# Fitting a nanobody to a DUF1828 domain

How can one binder cover greasy side chains while also satisfying the charges beside them? This site on a DUF1828 domain-containing protein from the Terrabacteria group mixes both. Its strands display aromatic and aliphatic groups among arginines, while nearby loop and helix residues add acids. Burying nonpolar surface is generally favorable, but a polar group stripped of water needs a new partner.

The target sequence: MLDLYEAVKNCKLGAFLRTFENRIIITTLIFFKNYDESVALYIEPTDEENTYIISDCHSVTDYWETMYINPDDFKEQISKIGISFEDRCFNSKIYATNEQDLHSSIWRFIEKLFLLANIELLK

The starting nanobody: QVQLVESGGGLVQAGASLRLSCAASGSISDSRILFMGWYRQAPGKQRELVAAIIGRRGHPNYADSVKGRFTISRDRAKNMVYLQMNSLKPEDTAVYYCNFDYLEGGSYEESWGQGTQVTVSS

Predicted structure:
């Protein structure tokens, strides 16, 4: 079983890590274009072994609101990215048995967040 | 380095409300704040995070034990963070600490207040 805190720390996202109950809060140094607030992430275990939920902590939704991007204009493009959305957060389920798979999954999630932030270019 | 000062603690009866305030002094740009949180520490217990805002626009997050009773908020212009505590219980008795994480000159900095005592009598 992974030590989640140490595995996330070793991903070297260049930020603060904090434990909040069973979740790891990741405050990154990653920024969307022309935006002055860093991307934040949660990652937490689920009831299933080696399975985690990662969330963007409203990062994309806050960005869209600040940049006057209306997601209703891009519903089809958003759906093609293949990412869950609930309560203003984008979420993904991750399966990882080792650090390398966890790191790859975190970076793929971040890539999807950048696609969402640049949704206007995906028309 | 930013100095944090908490206020608003006190002795109250169960069911009462209190509002804690955390004032930041010093030079800090709103855009450099990464995390603002309220922790509490009861006697003989470890310090625990009870409420947090991640980033300057982040959604509030709460420990299960305080959801629906506590509300974290901020005044961006004044670099103030508040904790509204309603329906207080004896179990909420603790010293409450404010914590900010921020960037200054390319370095991460962390500031803590001295704490404010909240005592809830039955």
């Amino acid at each position: 079983m992974l030590d989640l805190y140490e595995a996330v720390k070793n991903c070297k996202l260049g930020a603060f890590l904090r434990t909040f109950e069973n979740r790891i809060i990741i405050t990154t140094l990653i920024f969307f274009k022309n935006y002055d607030e860093s991307v934040a992430l949660y990652i937490e275990p689920t009831d299933e072994e080696n399975t985690y939920i990662i969330s963007d902590c409203h990062s994309v939704t806050d960005y869209w609101e600040t940049m006057y991007i209306n997601p209703d204009d891009f519903k089809e493009q958003i759906s093609k990215i293949g990412i869950s959305f609930e309560d203003r957060c984008f979420n993904s389920k991750i399966y990882a048995t080792n650090e390398q798979d966890l790191h790859s999954s975190i970076w793929r999630f971040i890539e999807k967040l950048f696609l969402l932030a640049n949704i206007e270019l995906l028309k | 380095q930013v100095q944090l000062v908490e206020s608003g603690g006190g002795l109250v009866q169960a069911g009462a409300s209190l509002r804690l305030s955390c004032a930041a002094s010093g030079s800090i740009s709103d855009s450099r704040i990464l995390f603002m949180g309220w922790y509490r520490q009861a006697p003989g217990k470890q310090r625990e995070l009870v409420a947090a805002i991640i980033g300057r626009r982040g959604h509030p997050n709460y420990a299960d034990s305080v959801k629906g009773r506590f509300t974290i908020s901020r005044d961006r212009a004044k670099n103030m963070v508040y904790l509204q505590m309603n329906s207080l219980k004896p179990e909420d008795t603790a010293v409450y600490y404010c914590n900010f994480d921020y960037l200054e000159g390319g370095s991460y900095e962390e500031s803590w207040g001295q704490g404010t005592q909240v005592t809830v009598s039955s």

All structures and binding outcomes here are computational estimates, and none has been measured. Residues are numbered sequentially along each chain, without an antibody numbering scheme. Each mutant is built from and compared with the working design, the best one so far.

## 1. D101Y

Q: Does D101Y, in the binder's CDR3 loop, weaken binding?

A: No, predicted binding looks unaffected. Binder Asp101 touches target Phe16 and forms a salt bridge with target Arg18. Tyrosine keeps only the Phe16 contact. The bridge may be dispensable here because binder Glu110 also pairs with that arginine. The working design keeps Asp101.

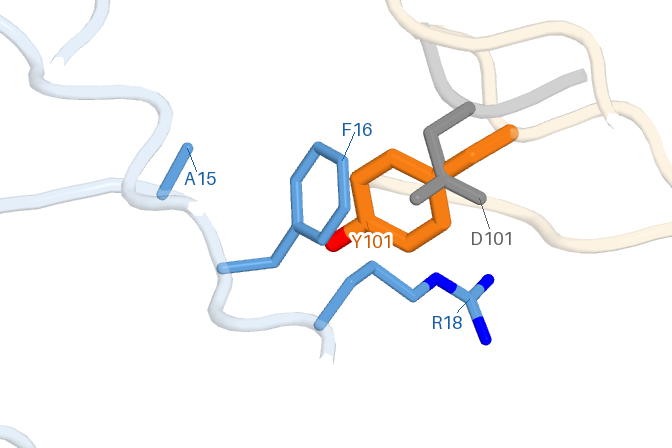
D101Y near target Ala15, Phe16 and Arg18, with the old side chain in gray, the new one in orange and target residues in blue. The close-ups each come from a single predicted structure, whose polar contacts are dashed; only those that persist from model to model count as bonds in the text.

## 2. L34H

Q: Does L34H, in CDR1, reduce binding to the target?

A: No, it increases predicted binding. Binder Leu34 rests against target Phe16 and Thr27, whereas histidine meets target Glu37. Binder Tyr108 also gains contact with target Thr27 and a hydrogen bond to target Ser38. A polar side chain plausibly suits the edge of this acidic loop better. His34 joins the working design.

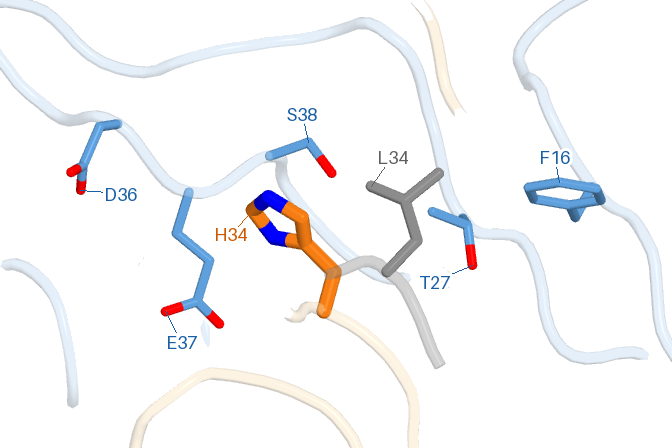
L34H with target Phe16, Thr27, Asp36, Glu37 and Ser38.

## 3. H59D, N99Y and Y108T

Q: How would binding shift if the binder took on H59D in CDR2, plus N99Y and Y108T in CDR3?

A: It would likely weaken. In the working design, binder His59, Asn99 and Tyr108 hydrogen-bond to target Asp62, Arg18 and Ser38, respectively, and the tyrosine covers a largely nonpolar patch. The mutant cannot be placed reliably on the target, so its contacts are unknown and no single substitution can take the blame. None is kept.

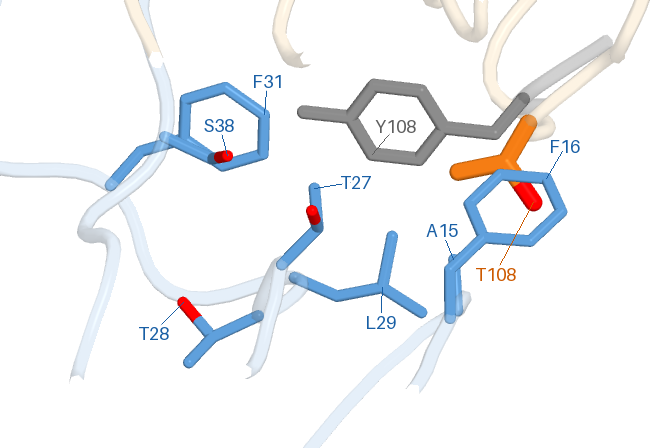
Y108T with target residues including Ala15, Phe16, Leu29 and Ser38.

## 4. L103P

Q: Is it true, as a colleague might suggest, that the CDR3 mutant L103P binds more poorly than the working design?

A: No, modelled binding is comparable. Binder Leu103 leans on target Phe31, while proline finds no lasting partner. That hydrophobic contact therefore seems to contribute little. Leu103 stays.

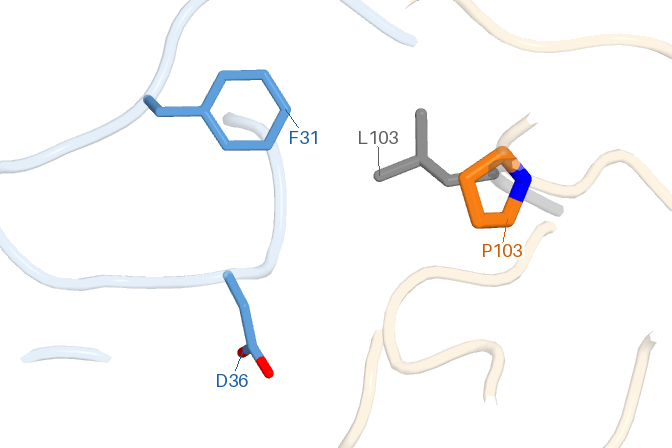
L103P with target Phe31 and Asp36.

## 5. H34N

Q: Does the nanobody bind better with H34N in CDR1?

A: No, the prediction is about the same. Binder His34 touches target Glu37, while asparagine touches target Thr27 and hydrogen-bonds to target Ser38. Different polar side chains apparently find equally useful partners here. His34 remains.

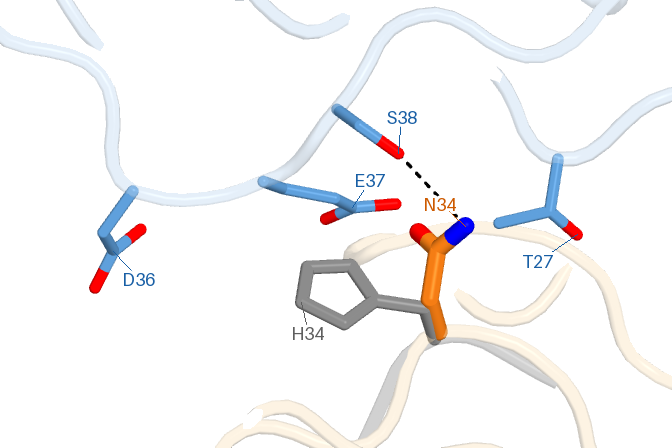
H34N with target Thr27, Asp36, Glu37 and Ser38.

## 6. Y108D

Q: Does Y108D, in CDR3, weaken binding?

A: Yes, it is predicted to. Binder Tyr108 lies across target Ala15, Phe16, Thr27 and Leu29 and hydrogen-bonds to target Ser38. The mutant yields no trustworthy bound structure, but a reasonable inference is that a short, charged side chain covers this patch poorly and is costly to bury. Tyr108 stays.

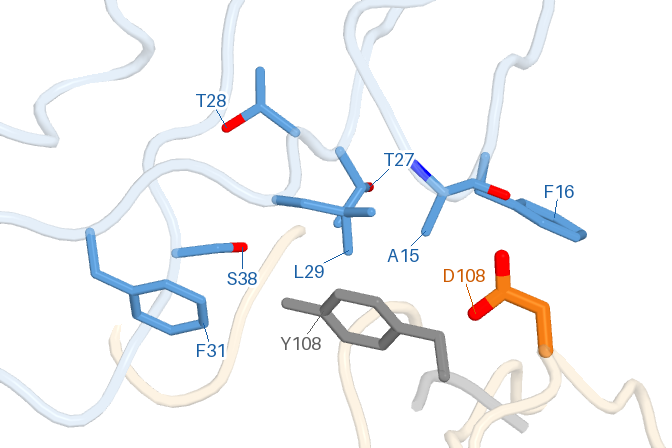
Y108D with target Ala15, Phe16, Thr27, Leu29 and their neighbors.

## 7. Y108F

Q: Does Y108F, at the same position, reduce binding?

A: No, computed binding holds. Phenylalanine lacks the hydroxyl that bonds to target Ser38, but still covers target Ala15, Phe16, Thr27 and Leu29. Together with Y108D, this suggests that the ring matters more than the hydrogen bond. The working design is unchanged.

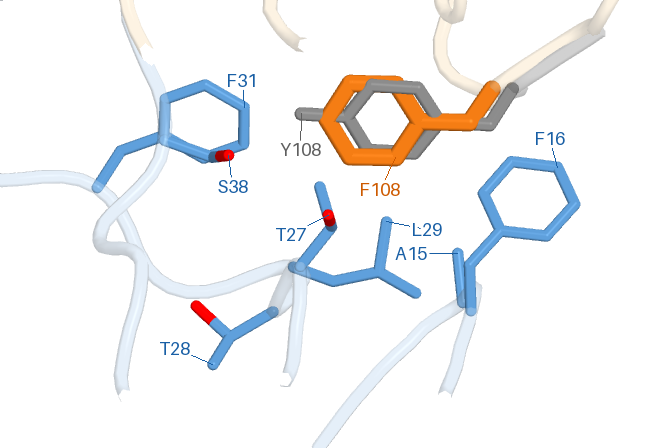
Y108F with target residues including Ala15, Phe16, Thr27, Leu29 and Ser38.

## 8. R57S, H59Y and E110D

Q: How would binding shift with R57S and H59Y in CDR2, plus E110D in CDR3?

A: It would probably strengthen. Binder Arg57 reaches target Asp62, Glu65 and Thr66. The shorter serine hydrogen-bonds to target His58 and Asp62, with a backbone hydrogen bond to the latter as well. Binder Tyr59 gives up histidine's bond to target Asp62 and settles against target Cys57, His58 and Cys89. Binder Asp110 still touches target Phe16 but loses glutamate's salt bridge to target Arg18.

The CDR2 pair may fit this surface more closely, though this mutant cannot separate the contributions. All three substitutions are carried forward.

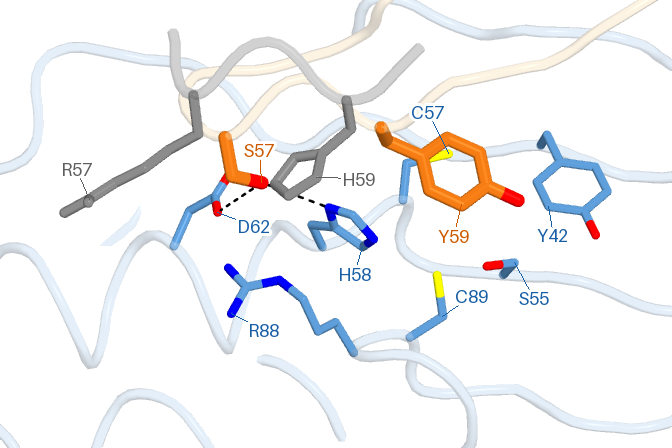
R57S and H59Y with target residues including Tyr42, Cys57, His58, Asp62 and Cys89.

## 9. D30N and S31T

Q: Suppose a colleague expects poorer binding from D30N and S31T in CDR1. Does the model agree?

A: No, it predicts stronger binding. Binder position 30 has no persistent target contact before or after, and Thr31 loses serine's hydrogen bond to target Asp36. However, binder Arg32 now forms a salt bridge with that aspartate. Removing a nearby negative charge or adjusting the loop might encourage this pairing, but neither substitution is tested alone. Both enter the working design.

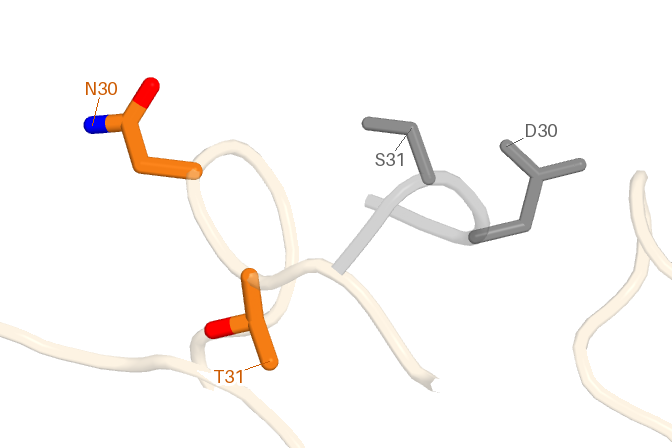
D30N and S31T, with the old binder laid onto the new pose and no target residue near enough to draw.

## 10. I54V, Y59F and D101E

Q: Does the nanobody bind better with I54V and Y59F in CDR2, plus D101E in CDR3?

A: No, it is predicted to bind far worse. Binder Ile54 sits against target Ile25 and Ala40, which the smaller valine only grazes. Binder Phe59 retains tyrosine's contacts and adds target Tyr42. Binder Glu101 keeps the salt bridge to target Arg18 but loses aspartate's hydrogen bond to target Thr27. Looser packing and an overlong acid are both plausible causes, and they cannot be told apart here. All three substitutions are dropped.

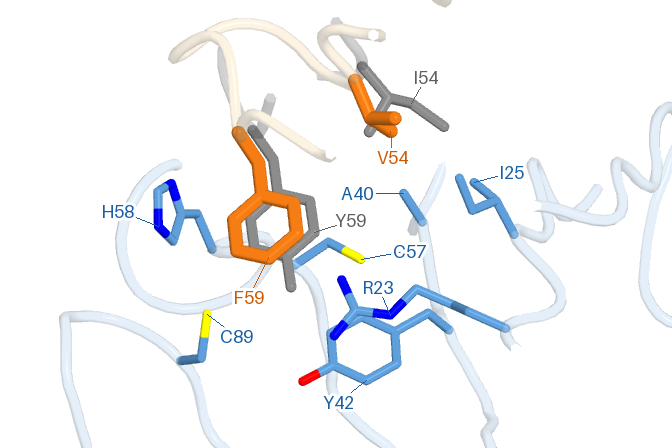
I54V and Y59F with target residues including Ile25, Ala40, Tyr42 and His58.

## 11. S57R

Q: Does S57R, which restores the original CDR2 arginine, weaken binding?

A: Yes, predicted binding falls sharply. Arginine gains a salt bridge to target Glu65 but forfeits serine's hydrogen bonds to target His58 and Asp62. Binder Tyr59 also loses contact with target Cys57 and Cys89. This reversal isolates the value of binder Ser57 in the current design: its small size probably lets the loop sit close enough for both residues to engage. Ser57 stays.

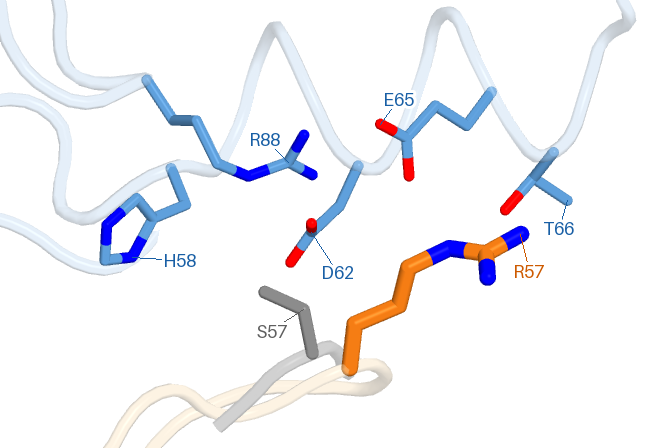
S57R with target His58, Asp62, Glu65, Thr66 and Arg88.

## 12. S107D

Q: Does S107D, in CDR3, reduce binding to the target?

A: No, binding is expected to hold. Neither side chain engages the target consistently, which may be why the charge is tolerated. Binder His34 gains a hydrogen bond to target Glu37 without evident benefit. The working design keeps Ser107.

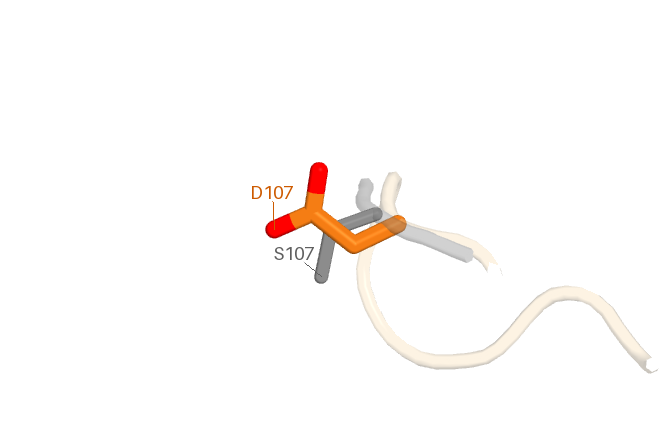
S107D, with no target residue close enough to show.

## 13. H34L and D101V

Q: How would binding shift if the binder took on H34L in CDR1 and D101V in CDR3?

A: It would likely weaken. Binder Leu34 keeps histidine's contact with target Thr27 and adds target Phe16. Binder Val101 also touches that ring, but loses aspartate's salt bridge to target Arg18 and hydrogen bond to target Thr27. Elsewhere, the bridge from binder Arg32 to target Asp36 disappears.

Extra hydrophobicity seems a poor exchange for these polar interactions. Still, D101Y is tolerated in an earlier design, so undoing L34H could explain much of the loss. Neither substitution is kept.

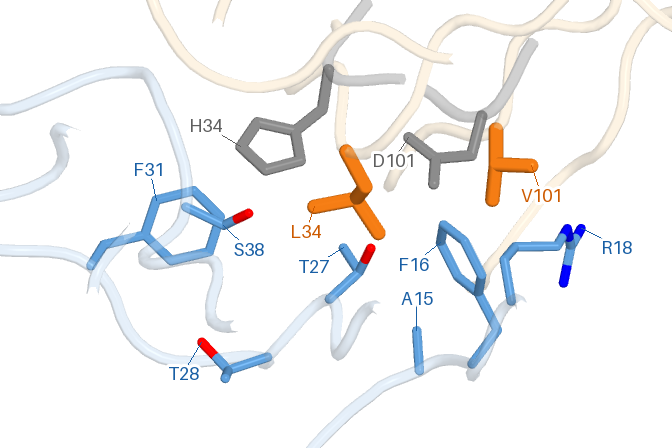
H34L and D101V with target residues including Phe16, Arg18, Thr27 and Ser38.

## 14. M36A

Q: Would a colleague be justified in expecting the CDR1 mutant M36A to bind more poorly?

A: No, its modelled binding is stronger. Neither methionine nor alanine maintains contact with the target. Nearby, binder His34 gains a hydrogen bond to target Glu37, and binder Phe35 meets target Ile25. A smaller residue may let its neighbors settle differently, although the contacts do not establish a cause. Ala36 is carried forward.

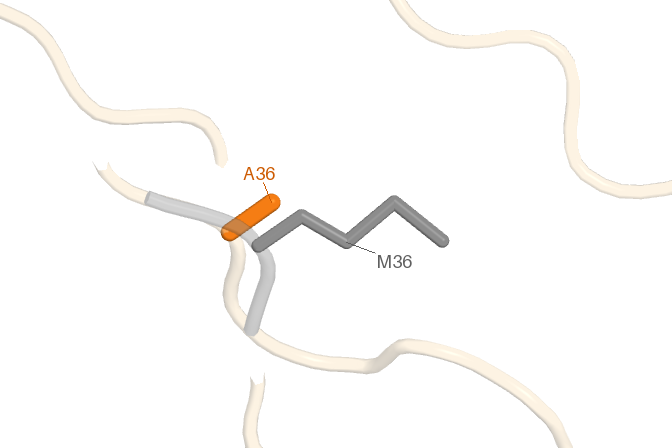
M36A, with no target residue within drawing range.

## 15. P60T

Q: Does the nanobody bind better with P60T in CDR2?

A: Yes, it is predicted to. Binder position 60 has no stable target partner in either form, but its neighbors rearrange. Binder Asn61 trades target Ile25 for target Tyr42, while target Arg23 gains a backbone hydrogen bond with binder Tyr62 and a salt bridge with binder Asp64. Releasing proline's backbone constraint may allow this adjustment. Thr60 joins the working design.

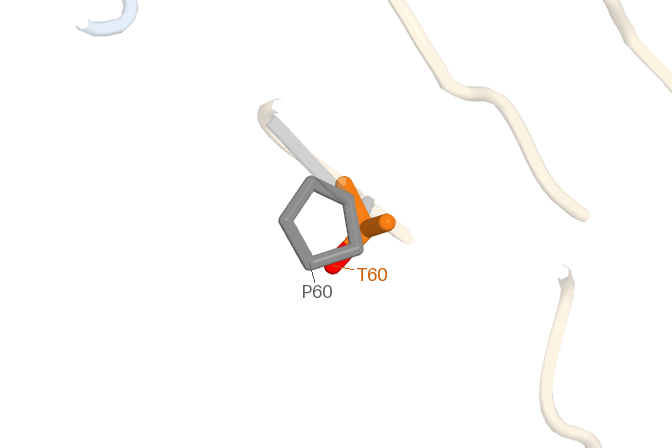
P60T, with no target residue near enough to appear.

## What this target wants

The best design overall carries D30N, S31T, L34H, M36A, R57S, H59Y, P60T and E110D. Its interface is modelled with confidence, and its predicted binding is far better than the starting nanobody's.

The final sequence: QVQLVESGGGLVQAGASLRLSCAASGSISNTRIHFAGWYRQAPGKQRELVAAIIGRSGYTNYADSVKGRFTISRDRAKNMVYLQMNSLKPEDTAVYYCNFDYLEGGSYEDSWGQGTQVTVSS

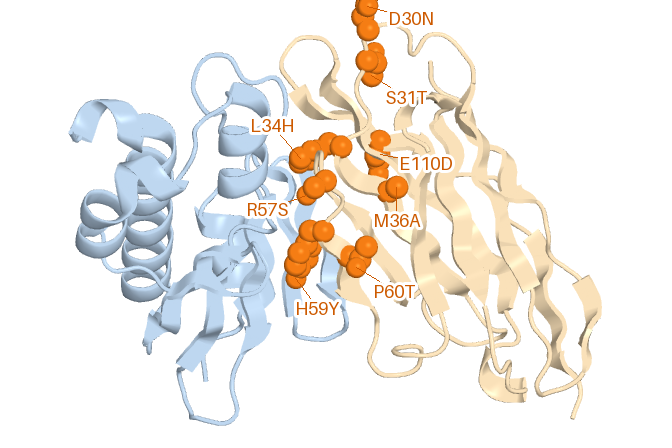
The whole final complex, with the target in pale blue, the binder in pale orange and side chains that differ from the start as orange spheres.

The predictions most clearly favor a small hydrogen-bonding residue at binder position 57, facing target His58 and Asp62, and an aromatic ring at binder position 108, over the patch around target Phe16. At binder position 34, they prefer polar histidine or asparagine to leucine.

With less certainty, they favor keeping binder Ile54 against target Ile25 and Ala40, and binder Tyr59 against target Cys57, His58 and Cys89. Binder Asp101 complements target Arg18 and Thr27, though tyrosine is tolerated there in the starting design. Away from direct contact, binder Ala36, Thr60 and the Asn30 and Thr31 pair are favored, perhaps for how they position their neighbors.

The predictions argue against aspartate at binder position 108, where a ring covers nonpolar surface, and against arginine at binder position 57, where a salt bridge appears to cost the loop its close fit.